The target was a RelE/ParE-family toxin of a type II toxin-antitoxin system from Coriobacteriales; the sequence used may be a single domain of it.

Target sequence: MDKLYATKKLEEICTDEKKCRRMRPDIAKGIKLRHNALETAYDLDDLTSLDLGGRWHQLHGNRKNQWAGKLTKNYRIIVEPINGSIKVTEIEKTTDKASAIKVISIEDYH

Starting binder, a minibinder of 72 residues: GLIAEIIEDAEFVIGSMREIEDAEYEKSQVEPGSEESKRNQQVIDFHLNAIDYHSGDIVDLSRELAAEIAAQ

Predicted structure:
Amino acid sequence: MDKLYATKKLEEICTDEKKCRRMRPDIAKGIKLRHNALETAYDLDDLTSLDLGGRWHQLHGNRKNQWAGKLTKNYRIIVEPINGSIKVTEIEKTTDKASAIKVISIEDYH
Amino acid sequence: GLIAEIIEDAEFVIGSMREIEDAEYEKSQVEPGSEESKRNQQVIDFHLNAIDYHSGDIVDLSRELAAEIAAQ
Repeated sequence: MDKLYATKKLEEICTDEKKCRRMRPDIAKGIKLRHNALETAYDLDDLTSLDLGGRWHQLHGNRKNQWAGKLTKNYRIIVEPINGSIKVTEIEKTTDKASAIKVISIEDYH
Repeated sequence: GLIAEIIEDAEFVIGSMREIEDAEYEKSQVEPGSEESKRNQQVIDFHLNAIDYHSGDIVDLSRELAAEIAAQ
């Protein structure tokens, strides 16, 4: 999937493995694996079948548009799907194949 | 407990090995260099990374378990 990030910090942690291990050694391996799943999957349905270890699930209530993936026993990565695909400016603009996902936060689930 | 987490990790390793076998088969059924061939390779690469992750976690959890046993 195409990826957007809520903050520059999230982008750095997700895309720079060395920096992630330095800044968040407690969750770096989980971030690497869940982010690799987001890169590999076509959409959320594909993500949930591809990455069973991520235990991807939809949140509730006012967060029902968000999904959580496991990083550790206590930490989750939160994402929000962007339905309708990100349109490209050229030949691909009519395809529905491309999906996008926004990385929202890394949260501690006590 | 720690033992249950170790077993779960082992089950994920085995599951990923099977997903790699399936994806290699599907890759063999399509044109080399096609988008479907590249997709199957991406699935293979993900599961290799998943095996590395879960195998490392098994080692870490096993060391924790050994330490807990030694402290009793």

All structures and binding outcomes described here were computed, and no laboratory measurement of affinity supports any of them.

## Round 1: R39K and Y53F

The starting design was the first reference. Two changes were made in helix 2 of the binder. R39 formed a salt bridge with the target's D46, hydrogen-bonded to the backbone of T40, and packed against T40 and Y42. Y53 lay against the target's K29 and L33.

The R39K/Y53F variant was predicted to bind the target more avidly than the reference, and it became the new reference. K39 kept the salt bridge, the hydrogen bond and the contact with Y42, while F53 added G30 to its contacts. A plausible reason is that lysine preserved the positive charge facing D46, but the two changes were not separated.

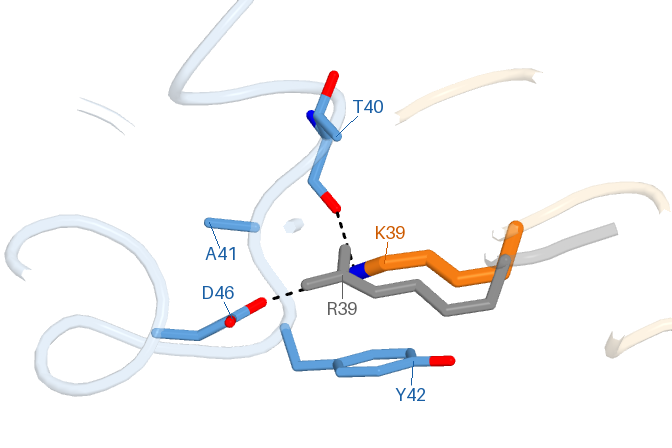
Close-up of R39K, with the old side chain in gray, the new one in orange and the target's T40, A41, Y42 and D46 in blue. The close-ups each come from a single predicted structure, whose polar contacts are dashed; a bond that most other predictions lack is treated as absent in the text.

## Round 2: F12V, F46M and A50F

Binder residue F12, in helix 1, packed on the target's L52 and G53. In helix 2, F46 sat among L33, N36, A37, L50 and D51, and A50 rested on L33.

The triple change was evaluated for its effect on binding, and the predicted call was strongly unfavorable; the reference stood. The model gave no placement reliable enough to read new contacts from. The loss of the aromatic ring at 46 or the added bulk at 50 might each have contributed, but the round could not tell them apart.

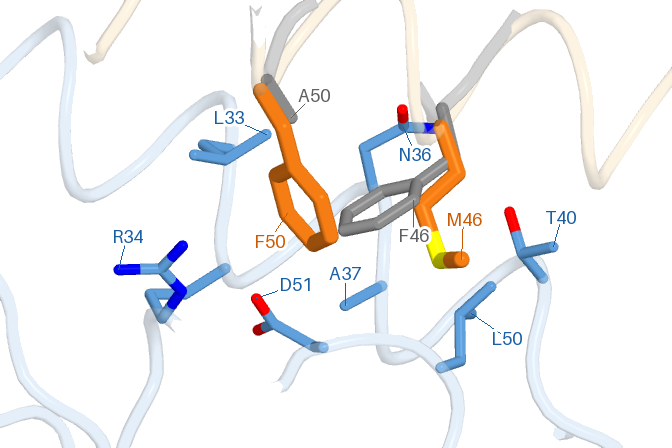
Close-up of F46M and A50F laid onto the reference's pose, with the target's L33, R34, N36, A37, T40, L50 and D51.

## Round 3: K39M and F53Y

K39 held its salt bridge to the target's D46, its hydrogen bond to the T40 backbone and its contact with Y42. F53 packed on K29, G30 and L33.

K39M with F53Y on the target was a probable impairment, and a large one, so the reference was kept. M39 made no lasting contact with the target. Y53 still packed on K29 and L33 and gained a hydrogen bond to the backbone of L71. The contacts therefore point towards position 39, where an uncharged side chain could not pair with D46, although the changes were tested only together.

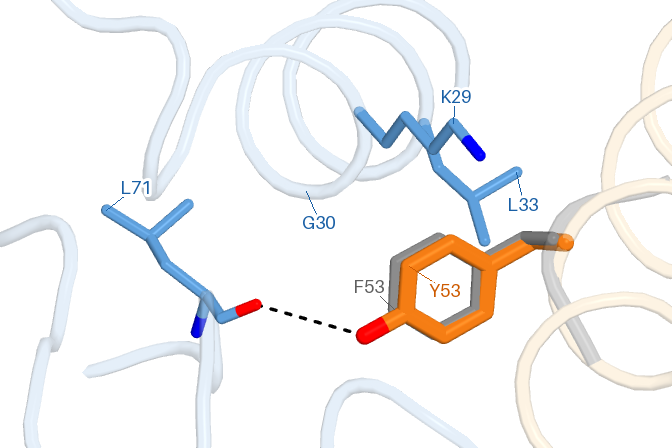
Close-up of F53Y beside the target's K29, G30, L33 and L71.

## Round 4: E8Y, K39N and H54L

Binder residue E8, in helix 1, formed a salt bridge with the target's R55. K39 bridged to D46 as before, and H54 made only slight contact with G53.

Binding with these three changes was predicted to worsen markedly, and the reference was unchanged. The new interface was not modelled with confidence, so its contacts remain unknown. Two of the changes removed a charge that had faced an opposite charge on the target, which is a likely but unproven source of the loss.

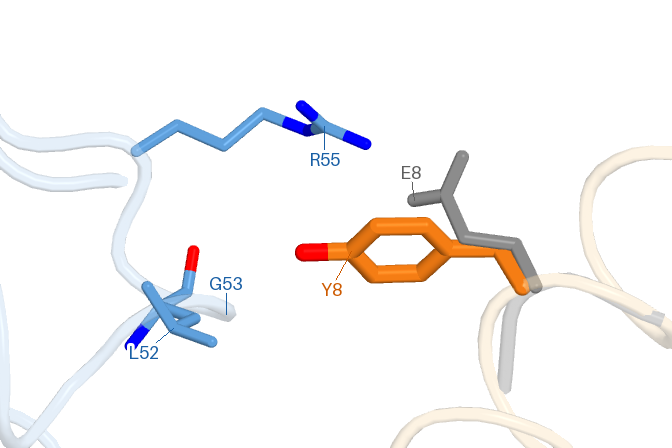
Close-up of E8Y laid onto the reference's pose, with the target's L52, G53 and R55.

## Round 5: F12K and F46N

Both changes replaced a phenylalanine with a polar residue. F12 packed on the target's L52 and G53, and F46 on L33, N36, A37, L50 and D51.

When F12K and F46N were introduced into the reference, binding to the target was predicted to decline by a wide margin, and the pair was not carried forward. No dependable pose emerged. The likely problem was polarity: a charged lysine and an amide are poor partners for the leucines that the two rings had covered.

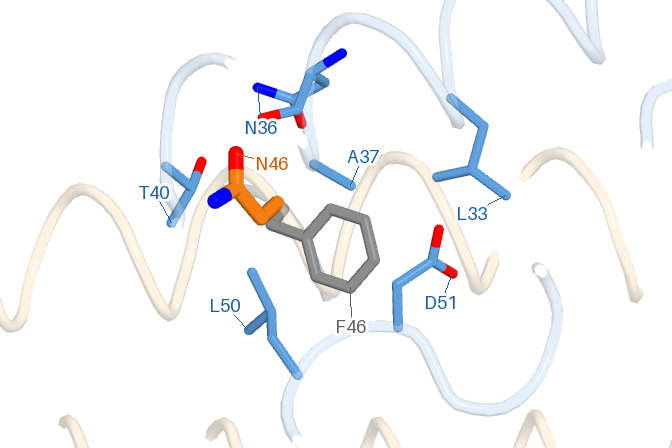
Close-up of F46N laid onto the reference's pose, with the target's L33, N36, A37, T40, L50 and D51.

## Round 6: F12K and H54Q

F12K was made again, this time with H54Q. F12 covered the target's L52 and G53, while H54 had only a slight contact with G53.

The F12K/H54Q variant was predicted to bind the target far less avidly than the reference, which stayed in place. Its pose was too uncertain to describe. Since H54 had contributed little contact, the charge placed at position 12 is the likelier cause, though H54Q was never tested alone.

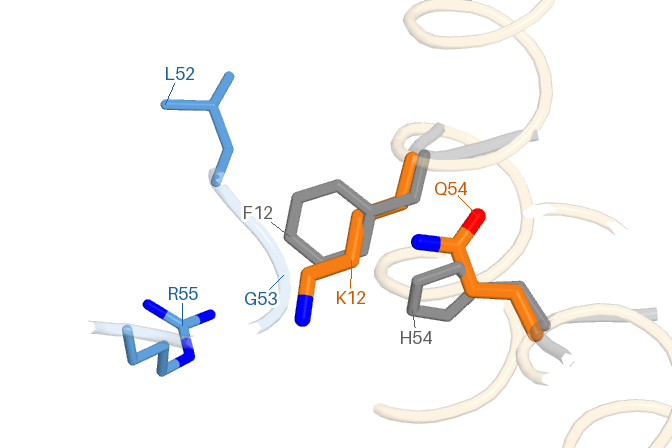
Close-up of F12K and H54Q laid onto the reference's pose, with the target's L52, G53 and R55.

## Round 7: A50D and F53M

These neighbouring positions in helix 2 both faced the target's L33: A50 packed on it directly, and F53 covered it along with K29 and G30.

A50D with F53M was evaluated for its effect on binding, and the predicted call was heavily unfavorable. The reference remained. The model offered no firm arrangement of the new side chains. An acidic group beside L33 would probably be poorly accommodated, but the loss of the ring at 53 could also have mattered.

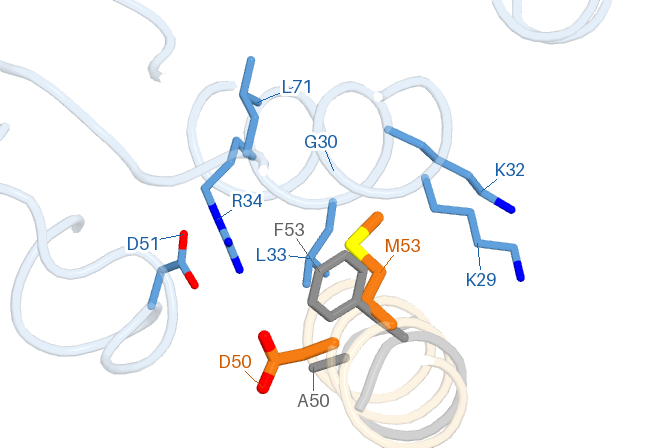
Close-up of F53M and A50D laid onto the reference's pose, with the target's K29, G30, K32, L33, R34, D51 and L71.

## Round 8: F46V and H47Y

F46 packed on the target's L33, N36, A37, L50 and D51. Its neighbour H47 made a marginal contact with L50.

F46V with H47Y on the target was a probable impairment, again a large one, and the reference was retained. The new contacts could not be assigned with any certainty. Valine is nonpolar but much smaller than phenylalanine, so it may have left part of this surface uncovered; any effect of the added tyrosine was not isolated.

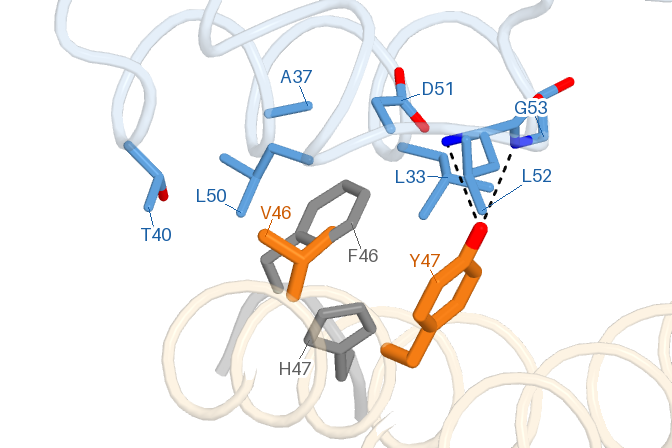
Close-up of F46V and H47Y, with the target's L33, A37, T40, L50, D51, L52 and G53.

## Round 9: F46N and F53L

F46N returned, now paired with F53L. F46 held the same contacts with L33, N36, A37, L50 and D51 of the target, and F53 those with K29, G30 and L33.

Binding with F46N and F53L was predicted to worsen greatly, so neither change was kept. Once more the computed pose was not trustworthy. Both changes removed an aromatic ring, and asparagine also brought polarity to a largely nonpolar site. Either could account for the result.

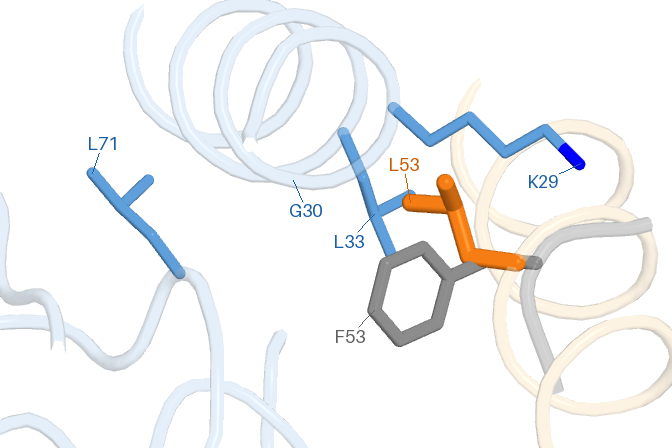
Close-up of F53L laid onto the reference's pose, with the target's K29, G30, L33 and L71.

## Round 10: V43I and F46L

V43 packed on the target's L50, and F46 spanned L33, N36, A37, L50 and D51. Both replacements were nonpolar.

When V43I and F46L were introduced into the reference, predicted binding declined sharply, and the reference stood. L46 kept N36, A37 and L50 but lost L33 and D51, while I43 only grazed T40. Elsewhere, binder residue K39 lost its salt bridge with D46 and N49 its hydrogen bond to N36; N49 packed on K32 instead, and D52 gained a salt bridge with K29. Leucine, smaller than phenylalanine, probably covered too little of the site.

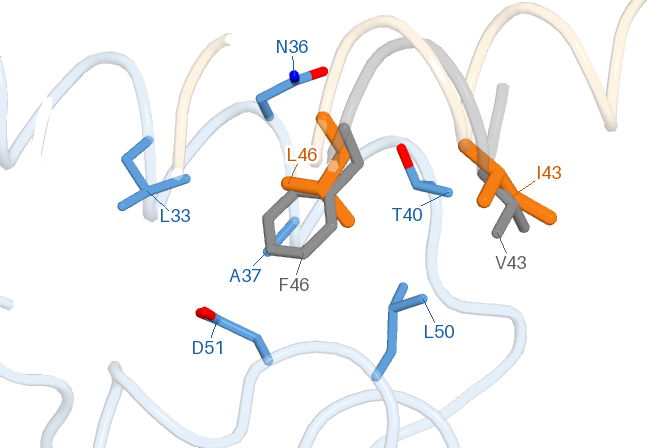
Close-up of F46L and V43I, with the target's L33, N36, A37, T40, L50 and D51.

## Round 11: F12L, E35P and H54Y

F12 packed on the target's L52 and G53. E35, in helix 2, had no stable contact with the target, and H54 met G53 only slightly.

The F12L/E35P/H54Y variant was predicted to bind the target more avidly than the reference, and it replaced it. L12 kept both contacts of the old ring. P35 packed on D96, and Y54 packed on L33 and hydrogen-bonded to R34. H47 now packed on L50, while A50 lost its packing on L33. The added contacts at 35 and 54 may explain the gain, but the credit cannot be divided among the three changes.

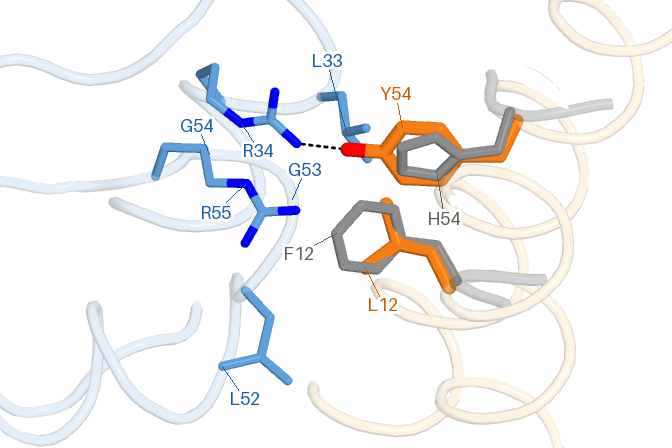
Close-up of F12L and H54Y, with the target's L33, R34, L52, G53, G54 and R55.

## Round 12: D45E and F46A

D45 touched the target's N36 only lightly. F46 still packed on L33, N36, A37, L50 and D51.

D45E with F46A was evaluated for its effect on binding, and the predicted call was unfavorable by a large margin; the reference was kept. The binder shifted on the target. A46 reached only L50, and E45 made no steady contact. K39 lost its hold on T40, and N49 its hydrogen bond to N36. New polar contacts appeared, from E8 to K70, from D57 to K29 and from H47 to the backbone of S49, without rescuing the prediction. Alanine was probably too small to fill the site.

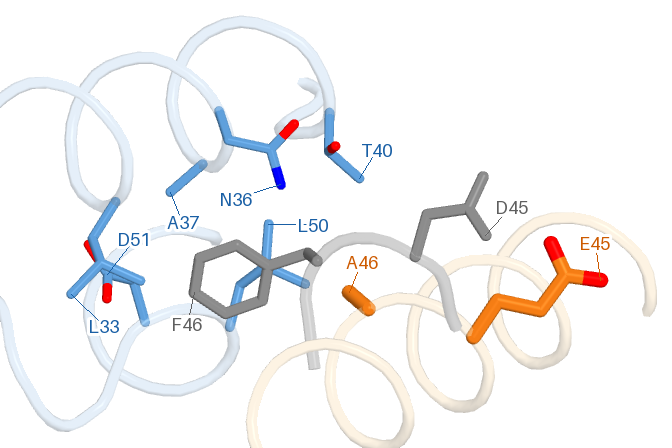
Close-up of F46A and D45E, with the target's L33, N36, A37, T40, L50 and D51.

## Round 13: V43W, F46Y and Y54Q

V43 packed on the target's L50, F46 on L33, N36, A37, L50 and D51, and Y54 on L33, with a hydrogen bond to R34.

V43W, F46Y and Y54Q on the target were a probable impairment, and a severe one. The reference did not change. W43 gained broad contact with T40, A41, D46 and L50, including a hydrogen bond to D46. Y46 hydrogen-bonded to D51 but no longer packed on L33 or L50, and Q54 touched nothing steadily. The pose moved, and K39 lost its contacts with T40. The lost nonpolar packing may have outweighed the new contacts, though no single change can be blamed.

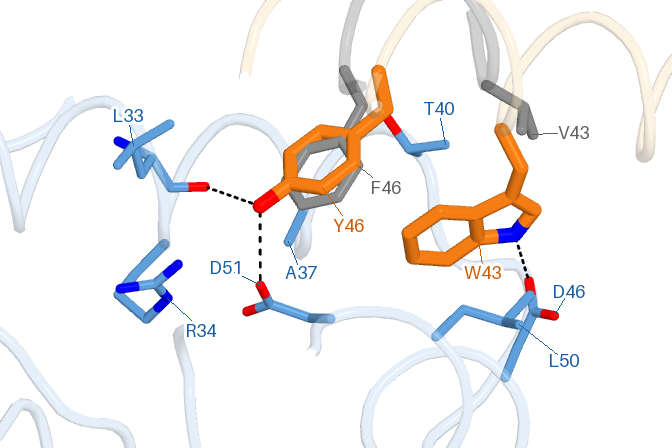
Close-up of F46Y and V43W, with the target's L33, R34, A37, T40, D46, L50 and D51.

## Round 14: E5D and F46M

E5, in helix 1, had no steady contact with the target. F46 kept its packing on L33, N36, A37, L50 and D51.

Binding with E5D and F46M was predicted to worsen, this time plainly rather than drastically, and the reference stayed. D5 was as free of contact as E5. M46 retained N36, A37 and L50 but lost L33 and D51, and hydrogen bonds from K39 to the T40 backbone and from N49 to N36 disappeared. With position 5 away from the interface, the smaller footprint of methionine is the likelier reason.

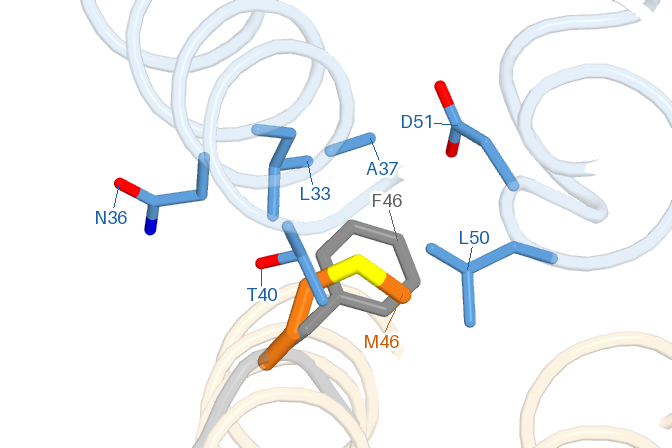
Close-up of F46M, with the target's L33, N36, A37, T40, L50 and D51.

## Round 15: L12S, F46R and A50S

L12 packed on the target's L52 and G53, F46 on its usual set of L33, N36, A37, L50 and D51, and A50 only lightly met L33.

When the three changes were introduced into the reference, binding to the target was predicted to decline steeply, so they were dropped. The resulting interface could not be modelled reliably. All three replacements were polar, and F46R also placed a charge among nonpolar side chains, which offers a reasonable but shared explanation.

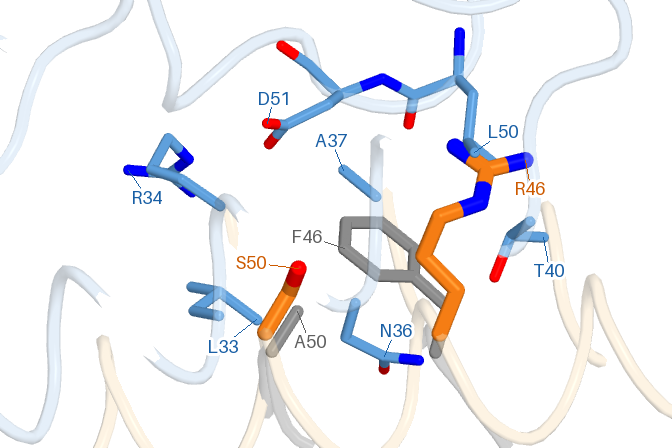
Close-up of F46R and A50S laid onto the reference's pose, with the target's L33, R34, N36, A37, T40, L50 and D51.

## Round 16: Q42L and F53Y

Q42, in helix 2, made slight contact with the target's E39 and T40. F53 packed on K29, G30 and L33.

The Q42L/F53Y variant was predicted to bind the target more avidly than the reference, and it became the new reference. Y53 kept all the packing of F53 and gained a hydrogen bond to the backbone of L71. L42 still made only a slight contact with T40. The contacts favor tyrosine as the source of the gain, but Q42L was not tested apart from it.

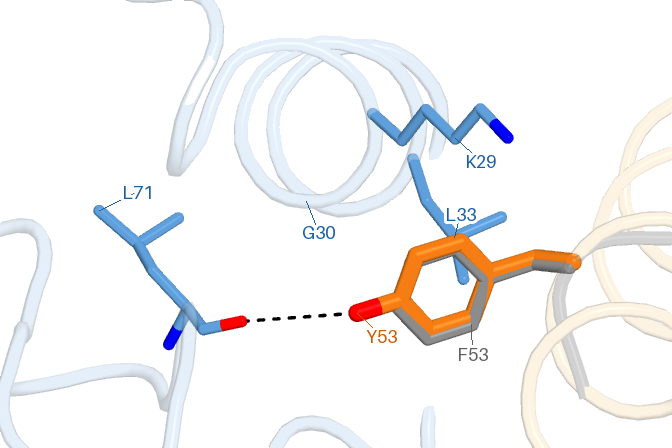
Close-up of F53Y, with the target's K29, G30, L33 and L71.

## Round 17: K39R and F46D

K39 formed its salt bridge with the target's D46, its hydrogen bond to the T40 backbone and its contact with Y42. F46 packed on L33, N36, A37, L50 and D51.

K39R with F46D was evaluated for its effect on binding, and the predicted call was very unfavorable; the reference was kept. R39 preserved the salt bridge and the Y42 contact but not the hydrogen bond. D46 of the binder packed on N36 and hydrogen-bonded to T40, abandoning the nonpolar contacts. The salt bridge from E8 to R55 was also lost. An acid at 46, close to the target's own D51, was probably the more damaging change.

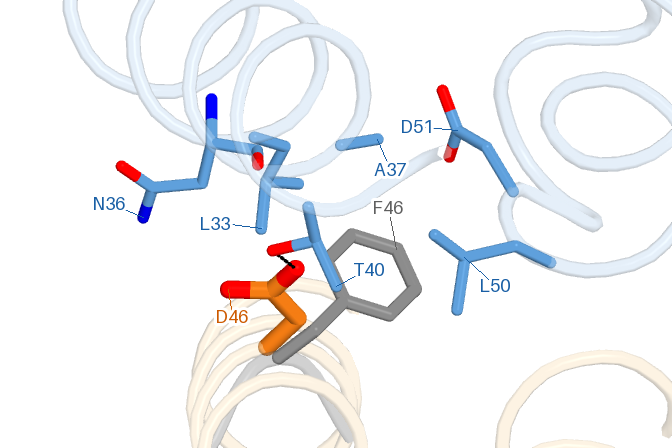
Close-up of F46D, with the target's L33, N36, A37, T40, L50 and D51.

## Round 18: E8D, D9S and N49L

E8 held a salt bridge with the target's R55, D9 had no steady contact, and N49 hydrogen-bonded to N36.

E8D, D9S and N49L on the target were a probable wash, and the reference was not replaced. D8 only lightly met R55, and S9 remained out of contact. L49 gave up the hydrogen bond but packed on K32, L33 and N36. Nonpolar packing at 49 may have offset the weakened charge pairing at 8.

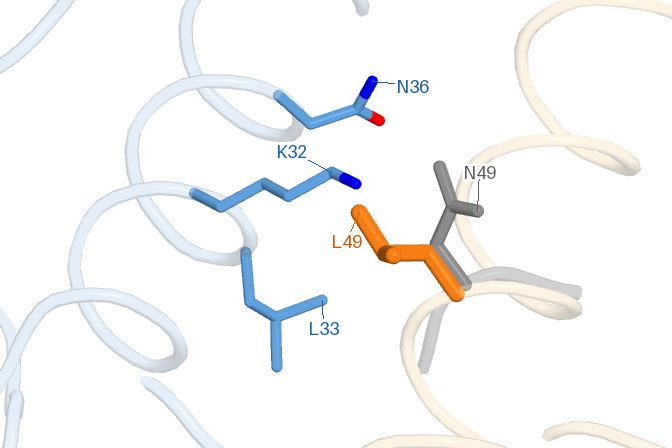
Close-up of N49L, with the target's K32, L33 and N36.

## Round 19: P35A and K39F

P35 packed on the target's T94 and T95. K39 still bridged to D46, hydrogen-bonded to the T40 backbone and packed on Y42.

Binding with P35A and K39F was predicted to worsen, and the reference held. A35 made no steady contact, F39 only brushed T40, and V43 lost its packing on L50. The missing positive charge opposite D46 is a likely contributor, alongside the lost packing at 35.

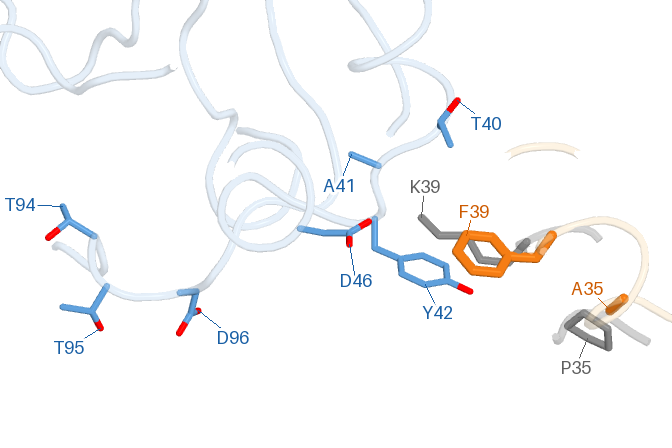
Close-up of K39F and P35A, with the target's T40, A41, Y42, D46, T94, T95 and D96.

## The best design and what the target favors

The best design was the one reached in round 16, predicted to bind far better than the start. It differed from the start by F12L, E35P, R39K, Q42L and H54Y; position 53 had returned to tyrosine.

Best design: GLIAEIIEDAELVIGSMREIEDAEYEKSQVEPGSPESKKNQLVIDFHLNAIDYYSGDIVDLSRELAAEIAAQ

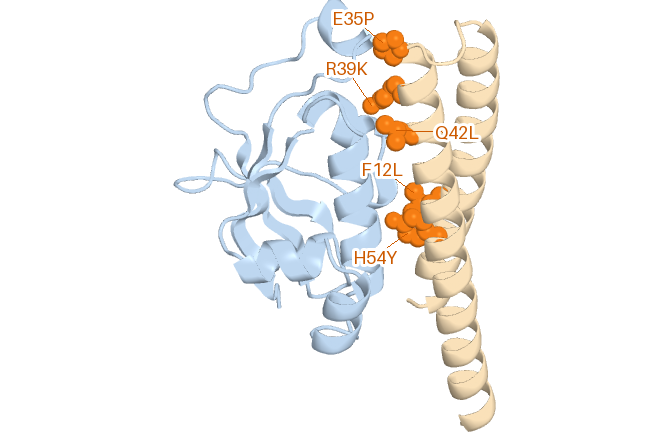
The whole final complex, with the target in pale blue, the binder in pale orange and the side chains that differ from the start as orange spheres.

The predictions favor a binder whose second helix sets a large aromatic side chain into the site formed by the target's L33, N36, A37, L50 and D51. Phenylalanine at 46 filled it, and every replacement tried, whether smaller, polar, charged or tyrosine, came with a loss. Those changes were always paired with others, but the pattern was consistent.

Position 39 calls for a positive charge facing the target's D46. Lysine served well, and arginine kept the salt bridge; the uncharged replacements all appeared in losing variants. At position 53, an aromatic residue suits K29, G30 and L33, and tyrosine can also reach the backbone of L71. Tyrosine at 54 adds contacts with L33 and R34, and proline at 35 packs near T94 and T95, though neither was tested alone.

Position 12 needs a sizeable nonpolar side chain over L52 and G53: phenylalanine and leucine both served, while lysine, serine and valine came with losses. An acid at position 8 can pair with R55. At 50, the small alanine is the safer choice, since larger or polar residues appeared only in losing combinations. Position 49 seems more tolerant, with asparagine and leucine giving similar predictions in the combination tried.

What the predictions advise against, above all, is polarity or charge against the leucines, and shrinking the side chain at 46. New hydrogen bonds or salt bridges elsewhere did not make up for losing that central packing.